Designing an antibody Fv against acylphosphatase

The target is acylphosphatase from Lactobacillales: MKHLSINVDGLVQGVGFRYSTLQVAVELGVTGTVRNELDGSVSIEAEAPQKELYIFLNRVKSSPSPFGKVRKLDYTFSDDLQHYKKFTVIG

The starting Fv, with each chain numbered sequentially: VH: QVQLQQSGAELMKPGASVKISCKATGYTAKNYSIEWVKQRPGHGLEWIGEIIPTVDLIHYNEKFKGKATFTADKSSNTAYMQLSSLTSEDSAVYYCARAIIGLGLYPLYWGQGTSVTVSS VL: DIKMTQSPSSMYASLGERVTITCKASQDISYLLNWFQQKPGKSPKTLIYRADRLMDGVPSRFSGSGSGQDYSLTISSLEYEDMGIYYCLQYEDLPNTFGSGTKLEIK

Structure prediction before any mutation:
């Protein structure tokens, strides 16, 4: 189990990005959160086995929404688990 | 069930390259990996690395970086491993295995193996 | 790299005996471990995935258990066809790593 933090910039708010991210998370069994940030970016916290997280990260990087476009993506893996029980849209 | 068919045995000279194929039939999944594994007598099983074709992702075991190169043809459901600059230490049986990825579940389905013999 | 310490390296057992093979990981692998059987001249066959999930078509006499760093494969009643080499694999962290194997022979 790993923790993955992601911040995405681009056309990522108001385009179904968070909902589409939730769908990918459910498909893979990823737990965590996704939120819109005030600066127009989207922040994601994700926990799953490492292979699921690599797939999840690449799906996010390519925009899970057909209406979104990712221009910049920053991410960090860690072993510090928050132990999320589900994947939640929180803002 | 997934069935994996690997290419046949190879007898190779030192310094050459060989390309092993691994064709999958009988199952489709959105999220899968092809794992490559080396087995030499007395050395057990060694993980060479993996390719995840649906997201164009490749991971090599550092020990095999520069030795092994992975590719895949999604249209034919075939993965390939090329081994370069062959030496006698590359003589082994090489396996591919296909894993379904999701929910922390990683069932592996193995190919029959490909024997590579490098003349000394 | 996560080291997988598998024991025993070899063993003899009688038909009908309960057999247990163990793998210990150098760190917590959170159930992300598979068990394989390899018969002479054959490719490996997956028996158990995610520590305790039985692959379809694998006899119910096989079971997996464990958590954290410590995992076991159990054969409840040994049959002649169970002879071979058993391996574990962790997939918690890259590179994925195998145990060194356990050769199981029938007395």
């Amino acid at each position: 189990m790993k923790h993955l933090s992601i911040n995405v910039d681009g056309l990522v708010q108001g385009v179904g990005f968070r909902y589409s991210t939730l769908q990918v998370a459910v498909e893979l069994g990823v737990t965590g959160t996704v939120r819109n940030e005030l600066d127009g970016s989207v922040s994601i916290e994700a926990e799953a086995p490492q292979k699921e997280l690599y797939i999840f990260l690449n799906r996010v990087k390519s925009s899970p929404s057909p209406f979104g476009k990712v221009r910049k993506l920053d991410y960090t893996f860690s072993d510090d688990l928050q132990h999320y029980k589900k994947f939640t849209v929180i803002g | 069930q997934v069935q994996l068919q690997q290419s046949g045995a190879e007898l190779m000279k030192p310094g050459a390259s060989v390309k092993i194929s691994c064709k999958a039939t009988g199952y489709t999944a959105k999220n899968y990996s092809i794992e490559w594994v080396k087995q030499r007598p007395g050395h057990g099983l060694e993980w060479i690395g993996e390719i995840i074709p649906t997201v164009d992702l490749i991971h090599y075991n550092e020990k095999f970086k520069g030795k092994a190169t992975f590719t895949a043809d999604k249209s034919s459901n075939t993965a390939y491993m090329q081994l370069s600059s062959l030496t006698s230490e590359d003589s082994a049986v090489y396996y591919c295995a296909r894993a379904i990825i999701g929910l922390g579940l990683y069932p592996l389905y193995w190919g029959q193996g490909t024997s590579v013999t490098v003349s000394s | 790299d996560i080291k997988m310490t598998q024991s025993p390296s070899s063993m003899y057992a009688s038909l009908g005996e309960r057999v247990t093979i163990t793998c210990k990981a150098s760190q917590d692998i959170s159930y992300l471990l598979n068990w394989f059987q390899q018969k002479p001249g054959k490719s490996p066959k997956t028996l158990i995935y995610r520590a305790d999930r039985l692959m379809d078509g694998v006899p119910s006499r096989f079971s997996g258990s464990g958590s954290g760093q410590d995992y076991s494969l159990t054969i409840s009643s040994l049959e002649y066809e169970d002879m071979g080499i058993y391996y574990c694999l962790q997939y918690e962290d890259l590179p994925n790593t195998f145990g060194s194997g356990t050769k199981l022979e029938i007395k």

Every structure and binding outcome here comes from prediction, and none from experiment.

Design 1. Heavy Val55Glu alters a CDR-H2 residue that rests against target Ile55, Asn58 and Arg59, and heavy Leu103Ile alters a CDR-H3 residue that pairs its backbone with target Leu28 and touches Gly29. In silico, the design severely underperforms the baseline, which is the best design so far, here the starting Fv. No reliable pose emerges. A charge beside target Ile55 may be costly, as may branching close to the loop's backbone.

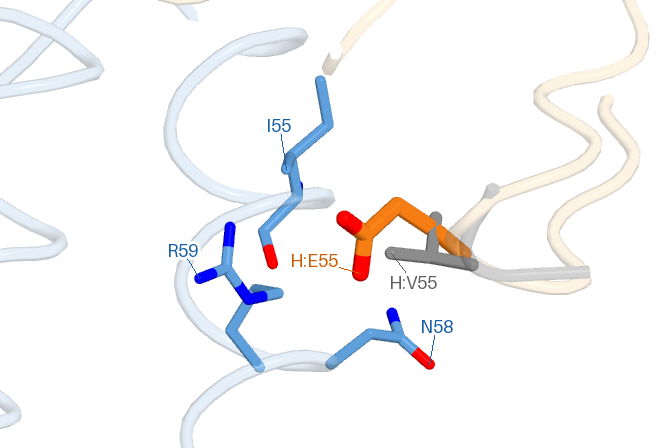
Heavy Val55Glu is overlaid on the baseline pose near target Ile55, Asn58 and Arg59, with the old side chain gray, the new orange and the target blue. Dashes in these pictures mark polar contacts in a single prediction; the text counts only contacts that most of the models share.

Design 2. Light Glu92Asp and Leu94Ala shorten two CDR-L3 residues. Glu92 bonds to the target Met1 backbone and pairs with Lys2, while Leu94 lies against target Gln50 and Tyr54. Predicted performance is about level, so the baseline stays. The salt bridge and leucine packing disappear, but hydrogen bonds involving backbone survive at both positions and may matter more.

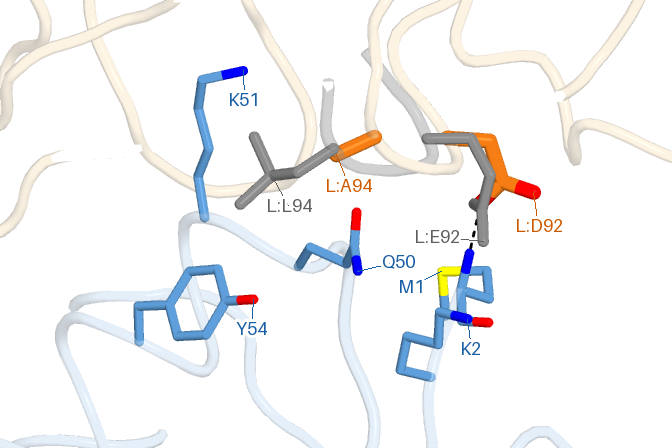
Light Glu92Asp and Leu94Ala are shown with target Met1, Lys2, Gln50, Lys51 and Tyr54.

Design 3. Heavy Val55Met lengthens the side chain beside target Ile55, and light Asn96Gly removes one that hydrogen-bonds to target Lys51. The pair underperforms badly in silico and yields no dependable pose. Methionine may fit poorly, or the lysine may miss its polar partner.

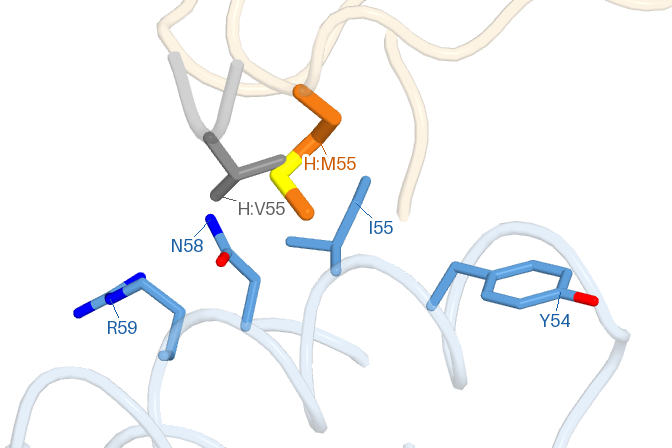
Heavy Val55Met is shown with target Tyr54, Ile55, Asn58 and Arg59.

Design 4. Heavy Val55Ile enlarges the same helix-facing valine, and light Ser30Tyr replaces a CDR-L1 serine that only grazes target Met1. This design outperforms in silico and becomes the baseline. Heavy Ile55 meets target Tyr54, Ile55 and Asn58, while light Tyr30 covers target Met1 and Leu81. The added nonpolar packing probably outweighs contacts lost by heavy Asn31 and Ile52, though neither replacement can be credited alone.

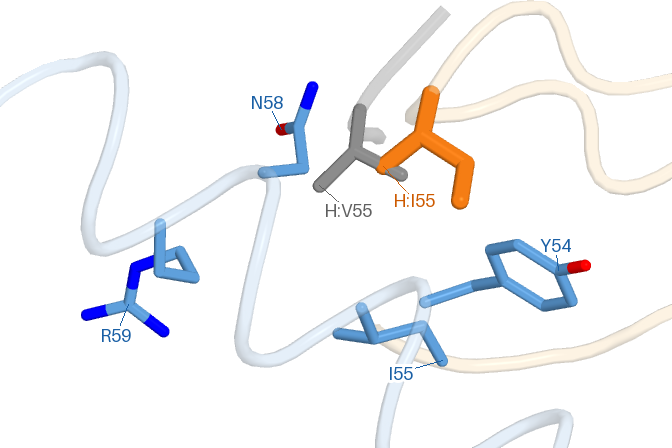
Heavy Val55Ile is shown with target Tyr54, Ile55, Asn58 and Arg59.

Design 5. Heavy Ile52His changes a CDR-H2 residue that brushes target Lys51, and light Tyr30Ile removes the ring from target Met1 and Leu81. The result is severe underperformance in silico, with no trustworthy pose. Isoleucine may be too short to span that patch, and histidine may fit awkwardly beside the lysine.

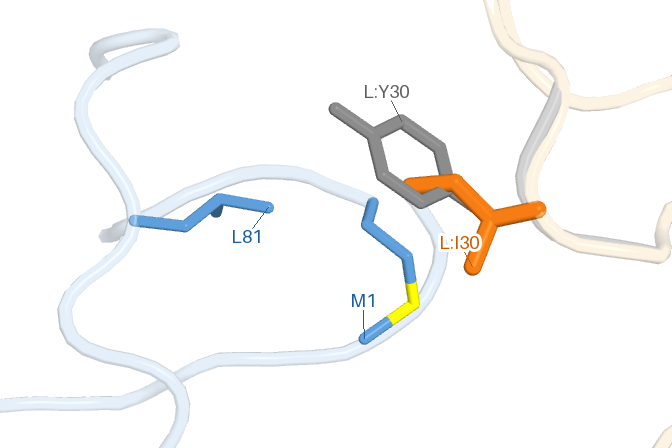
Light Tyr30Ile is overlaid on the baseline pose near target Met1 and Leu81.

Design 6. Heavy Leu105Phe enlarges a CDR-H3 residue in marginal contact with target Glu52, while light Leu32Glu puts a charge where leucine sits against target Pro49. In silico the design underperforms by a wide margin, and its placement is uncertain. A carboxylate is probably a poor partner for the nonpolar proline ring, though the phenylalanine could also crowd the loop.

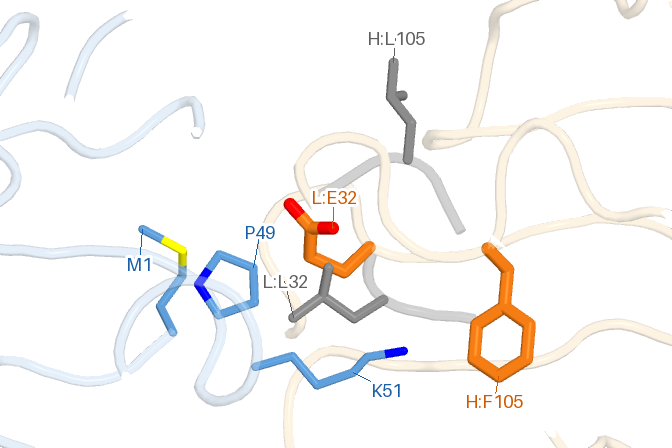
Light Leu32Glu and heavy Leu105Phe are shown with target Met1, Pro49 and Lys51.

Design 7. Heavy Leu105Ile reshapes the leucine at the edge of target Glu52. Heavy Tyr106Ser removes a ring that lies against target Lys51 and Glu52 and hydrogen-bonds to the latter. Together they greatly underperform in silico, giving no reliable pose. Serine keeps a hydroxyl but probably lacks the reach to replace those contacts.

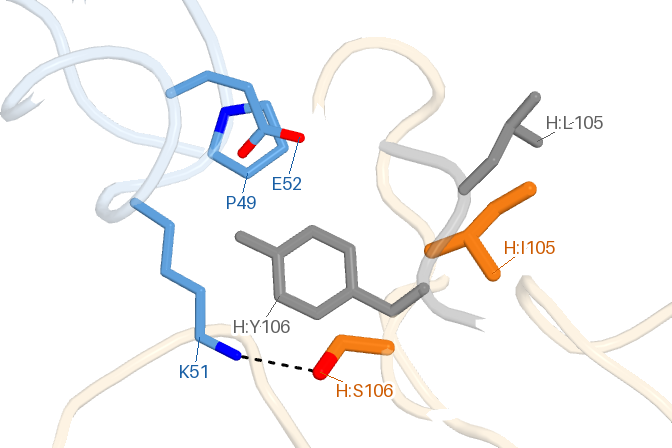
Heavy Tyr106Ser and Leu105Ile are shown with target Pro49, Lys51 and Glu52.

Design 8. Heavy Leu103Asn changes the residue whose backbone pairs with target Leu28, and light Asn96Glu one that now scarcely reaches target Lys51. The pair outperforms in silico, and both replacements are carried forward. Light Glu96 forms a salt bridge with the lysine, a plausible source of the gain. Heavy Asn103 keeps the backbone pairing and gains a backbone hydrogen bond to target Glu52 as heavy Gly102 loses one. Heavy Lys30 also pairs with target Glu27.

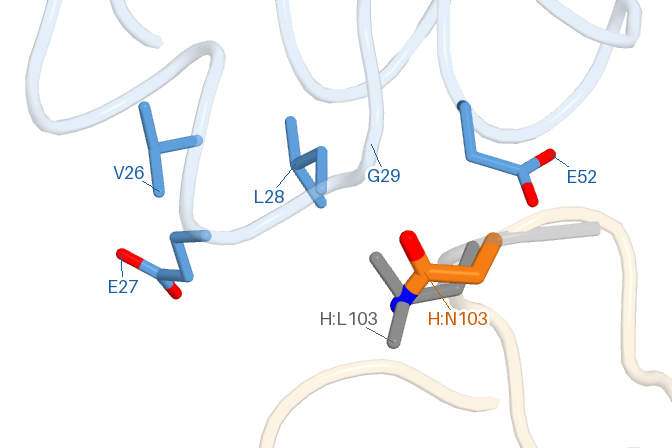
Heavy Leu103Asn is shown with target Val26, Glu27, Leu28, Gly29 and Glu52.

Design 9. Light Leu32Asp and Leu94Glu put acids in place of leucines that touch target Pro49 and Gln50, respectively. This design heavily underperforms the baseline in silico. Asp32 bonds to the target Met1 backbone but leaves the proline, Glu94 makes only glancing contact, and light Asp93 loses its hydrogen bond to target Gln50. Trading packing for more charge near light Glu92 and Asp93 is probably unfavorable.

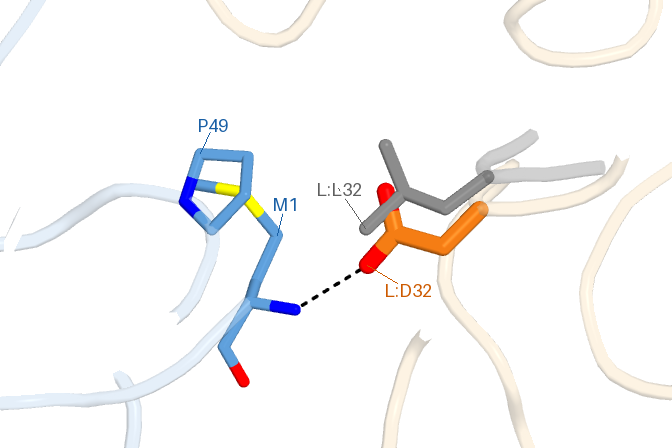
Light Leu32Asp is shown with target Met1 and Pro49.

Design 10. Heavy Lys30Gly removes the CDR-H1 partner of target Glu27, and light Tyr30Arg replaces the ring on target Met1 and Leu81. In silico, the design underperforms. Glycine makes no lasting contact, whereas arginine still reaches both nonpolar residues. The cost may lie in the lost salt bridge or in setting a charge on a greasy patch.

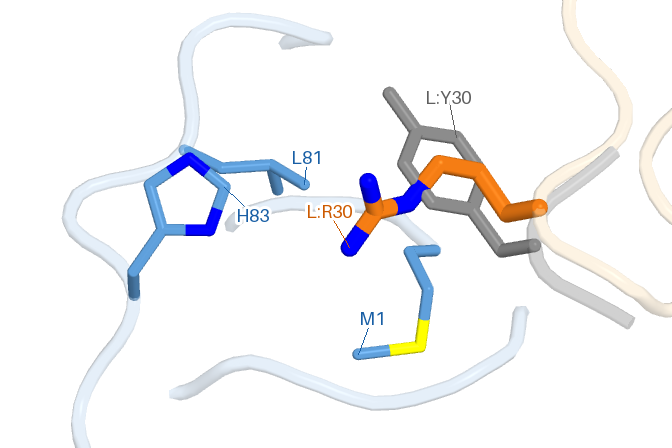
Light Tyr30Arg is shown with target Met1, Leu81 and His83.

Design 11. Heavy Tyr106Leu and light Tyr30Val replace the rings that meet target Lys51 and Glu52, and target Met1 and Leu81, respectively. The design falls far short, underperforming the baseline in silico. Leucine keeps only the Lys51 contact, and valine only Met1. Both sites seem to need reach as well as nonpolar surface, consistent with designs 5 and 7.

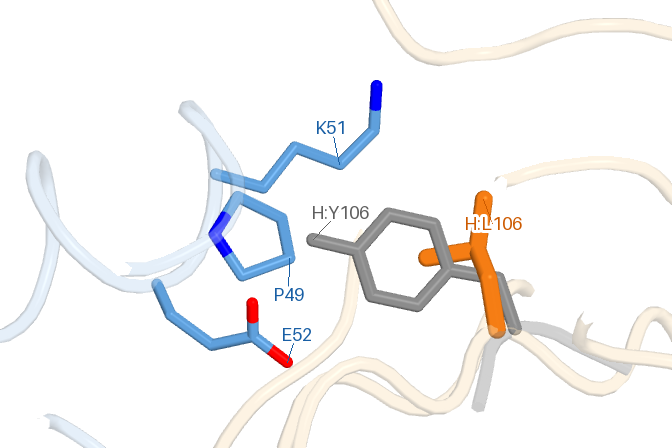
Heavy Tyr106Leu is shown with target Pro49, Lys51 and Glu52.

Design 12. Heavy Glu35Trp removes a CDR-H1 salt bridge to target Lys51, and light Leu32Trp enlarges the residue on target Pro49. Large underperformance follows in silico. Heavy Trp35 hardly meets the lysine, and although light Trp32 retains the proline, light Tyr30 loses its packing and heavy Lys30 its salt bridge. The two bulky rings may disturb the surrounding fit.

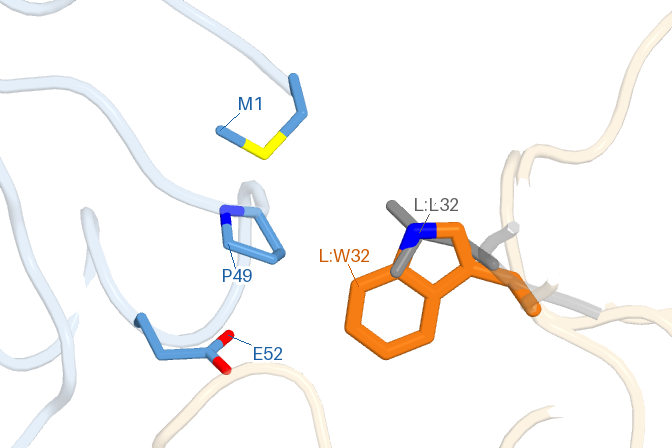
Light Leu32Trp is shown with target Met1, Pro49 and Glu52.

Design 13. Heavy Glu50His removes the CDR-H2 salt bridge to target Lys51, and heavy Gly104Tyr adds a side chain where the backbone bonds to target Glu52. The combination underperforms in silico. Tyr104 keeps that bond and reaches target Met1, Ala48 and Pro49, but His50 merely touches the lysine and heavy Asn103 loses its Glu52 bond. The extra packing apparently does not repay the lost polar contacts.

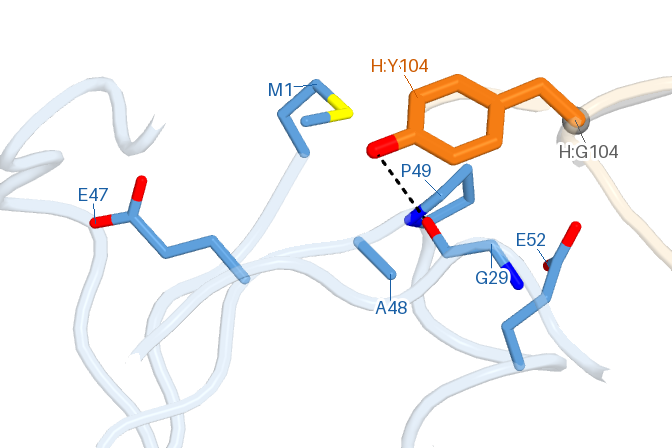
Heavy Gly104Tyr is shown with target Met1, Gly29, Glu47, Ala48, Pro49 and Glu52.

Design 14. Heavy Lys30Asp reverses the charge facing target Glu27, and light Glu96Asp shortens a partner of target Lys51. This design underperforms the baseline in silico. Light Asp96 keeps its salt bridge, but heavy Asp30 has no steady contact and light Asp93 loses its bond to target Gln50. As in design 10, losing the lysine may contribute.

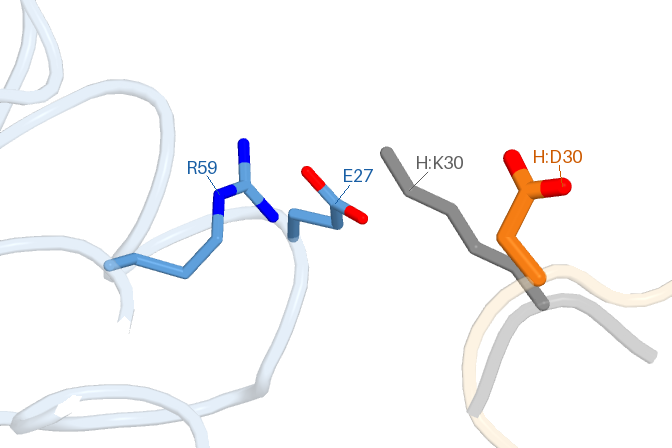
Heavy Lys30Asp is shown with target Glu27 and Arg59.

Design 15. Heavy Asn103Tyr changes the residue whose backbone bonds to target Leu28 and Glu52, and light Leu94Tyr the one resting on target Gln50. In silico the pair outperforms, setting a new baseline. Heavy Tyr103 keeps both bonds, lies against target Leu28 and Gly29, and adds a hydrogen bond to the Val26 backbone. Light Tyr94 stays on Gln50, while light Glu92 trades its target Lys2 salt bridge for a backbone bond to Gln50. The broader contact of Tyr103 is a likely, though untested, explanation.

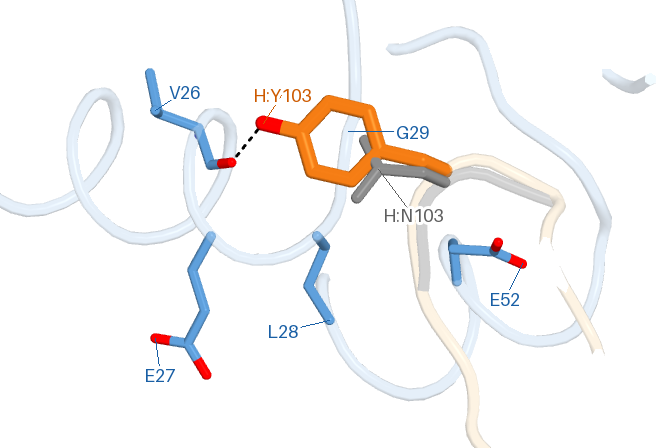
Heavy Asn103Tyr is shown with target Val26, Glu27, Leu28, Gly29 and Glu52.

Design 16. Heavy Glu35Tyr replaces a salt-bridge partner of target Lys51, and light Leu32Met the leucine on target Pro49. The design roughly matches the baseline in silico and is not kept. Heavy Tyr35 lies against the lysine, and light Met32 reaches target Met1 as well as Pro49. These contacts may offset the loss of light Tyr30's packing and of the salt bridges from heavy Glu35 and light Asp93.

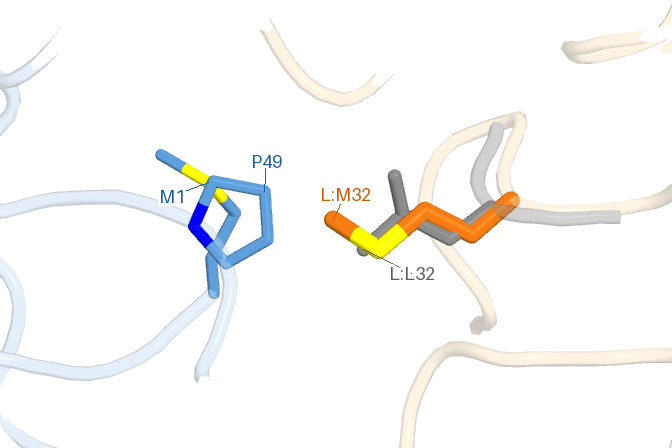
Light Leu32Met is shown with target Met1 and Pro49.

Design 17. Heavy Thr54Val in CDR-H2 and heavy Ile100Thr in CDR-H3 change residues with no steady target contact. The design outperforms in silico and becomes the baseline. Neither new residue engages the target, but heavy Ile52 now meets target Lys51 and Ile55, while heavy Lys30 and Asn31 lose their bonds to target Glu27. The contacts do not clearly explain the gain, which may reflect a shift in the loops.

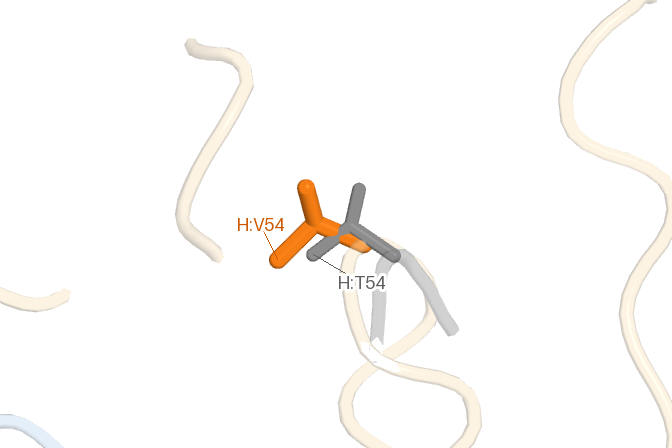
Heavy Thr54Val is shown, with no target residue close enough to draw.

Design 17 is the best overall and far outperforms the starting Fv in silico, with a confidently predicted interface. It carries heavy Thr54Val, Val55Ile, Ile100Thr and Leu103Tyr, and light Ser30Tyr, Leu94Tyr and Asn96Glu.

Its sequence is: VH: QVQLQQSGAELMKPGASVKISCKATGYTAKNYSIEWVKQRPGHGLEWIGEIIPVIDLIHYNEKFKGKATFTADKSSNTAYMQLSSLTSEDSAVYYCARATIGYGLYPLYWGQGTSVTVSS VL: DIKMTQSPSSMYASLGERVTITCKASQDIYYLLNWFQQKPGKSPKTLIYRADRLMDGVPSRFSGSGSGQDYSLTISSLEYEDMGIYYCLQYEDYPETFGSGTKLEIK

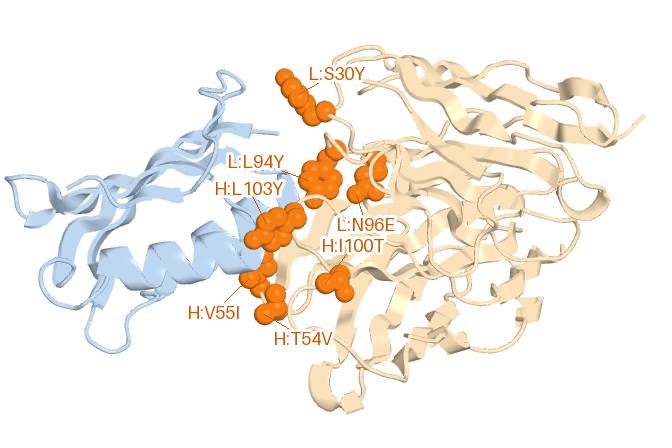
The final complex has the target in pale blue, the binder in pale orange and the side chains that differ from the start as orange spheres.

The predictions favor a binder centered on the target helix bearing Lys51 and Glu52. Lys51 is met by acids at heavy 35, heavy 50 and light 96, although heavy 35 appears to tolerate tyrosine. Glu52 takes hydrogen bonds from the backbone of heavy 102 to 104 and from heavy Tyr106. Target Tyr54 and Ile55 suit branched nonpolar side chains at heavy 52, 55, 57 and 101.

Around this core, the predictions favor tyrosine at heavy 103 against target Val26, Leu28 and Gly29, at light 30 against target Met1 and Leu81, and at light 94 against target Gln50. Target Pro49 suits leucine or methionine at light 32. The salt bridges from heavy Lys30 and light Glu92 appear dispensable.

Since replacements came in pairs, the warnings are tentative. The predictions disfavor acids at heavy 55, light 32 and light 94, smaller side chains at heavy 106 and light 30, and tryptophan at heavy 35 together with light 32.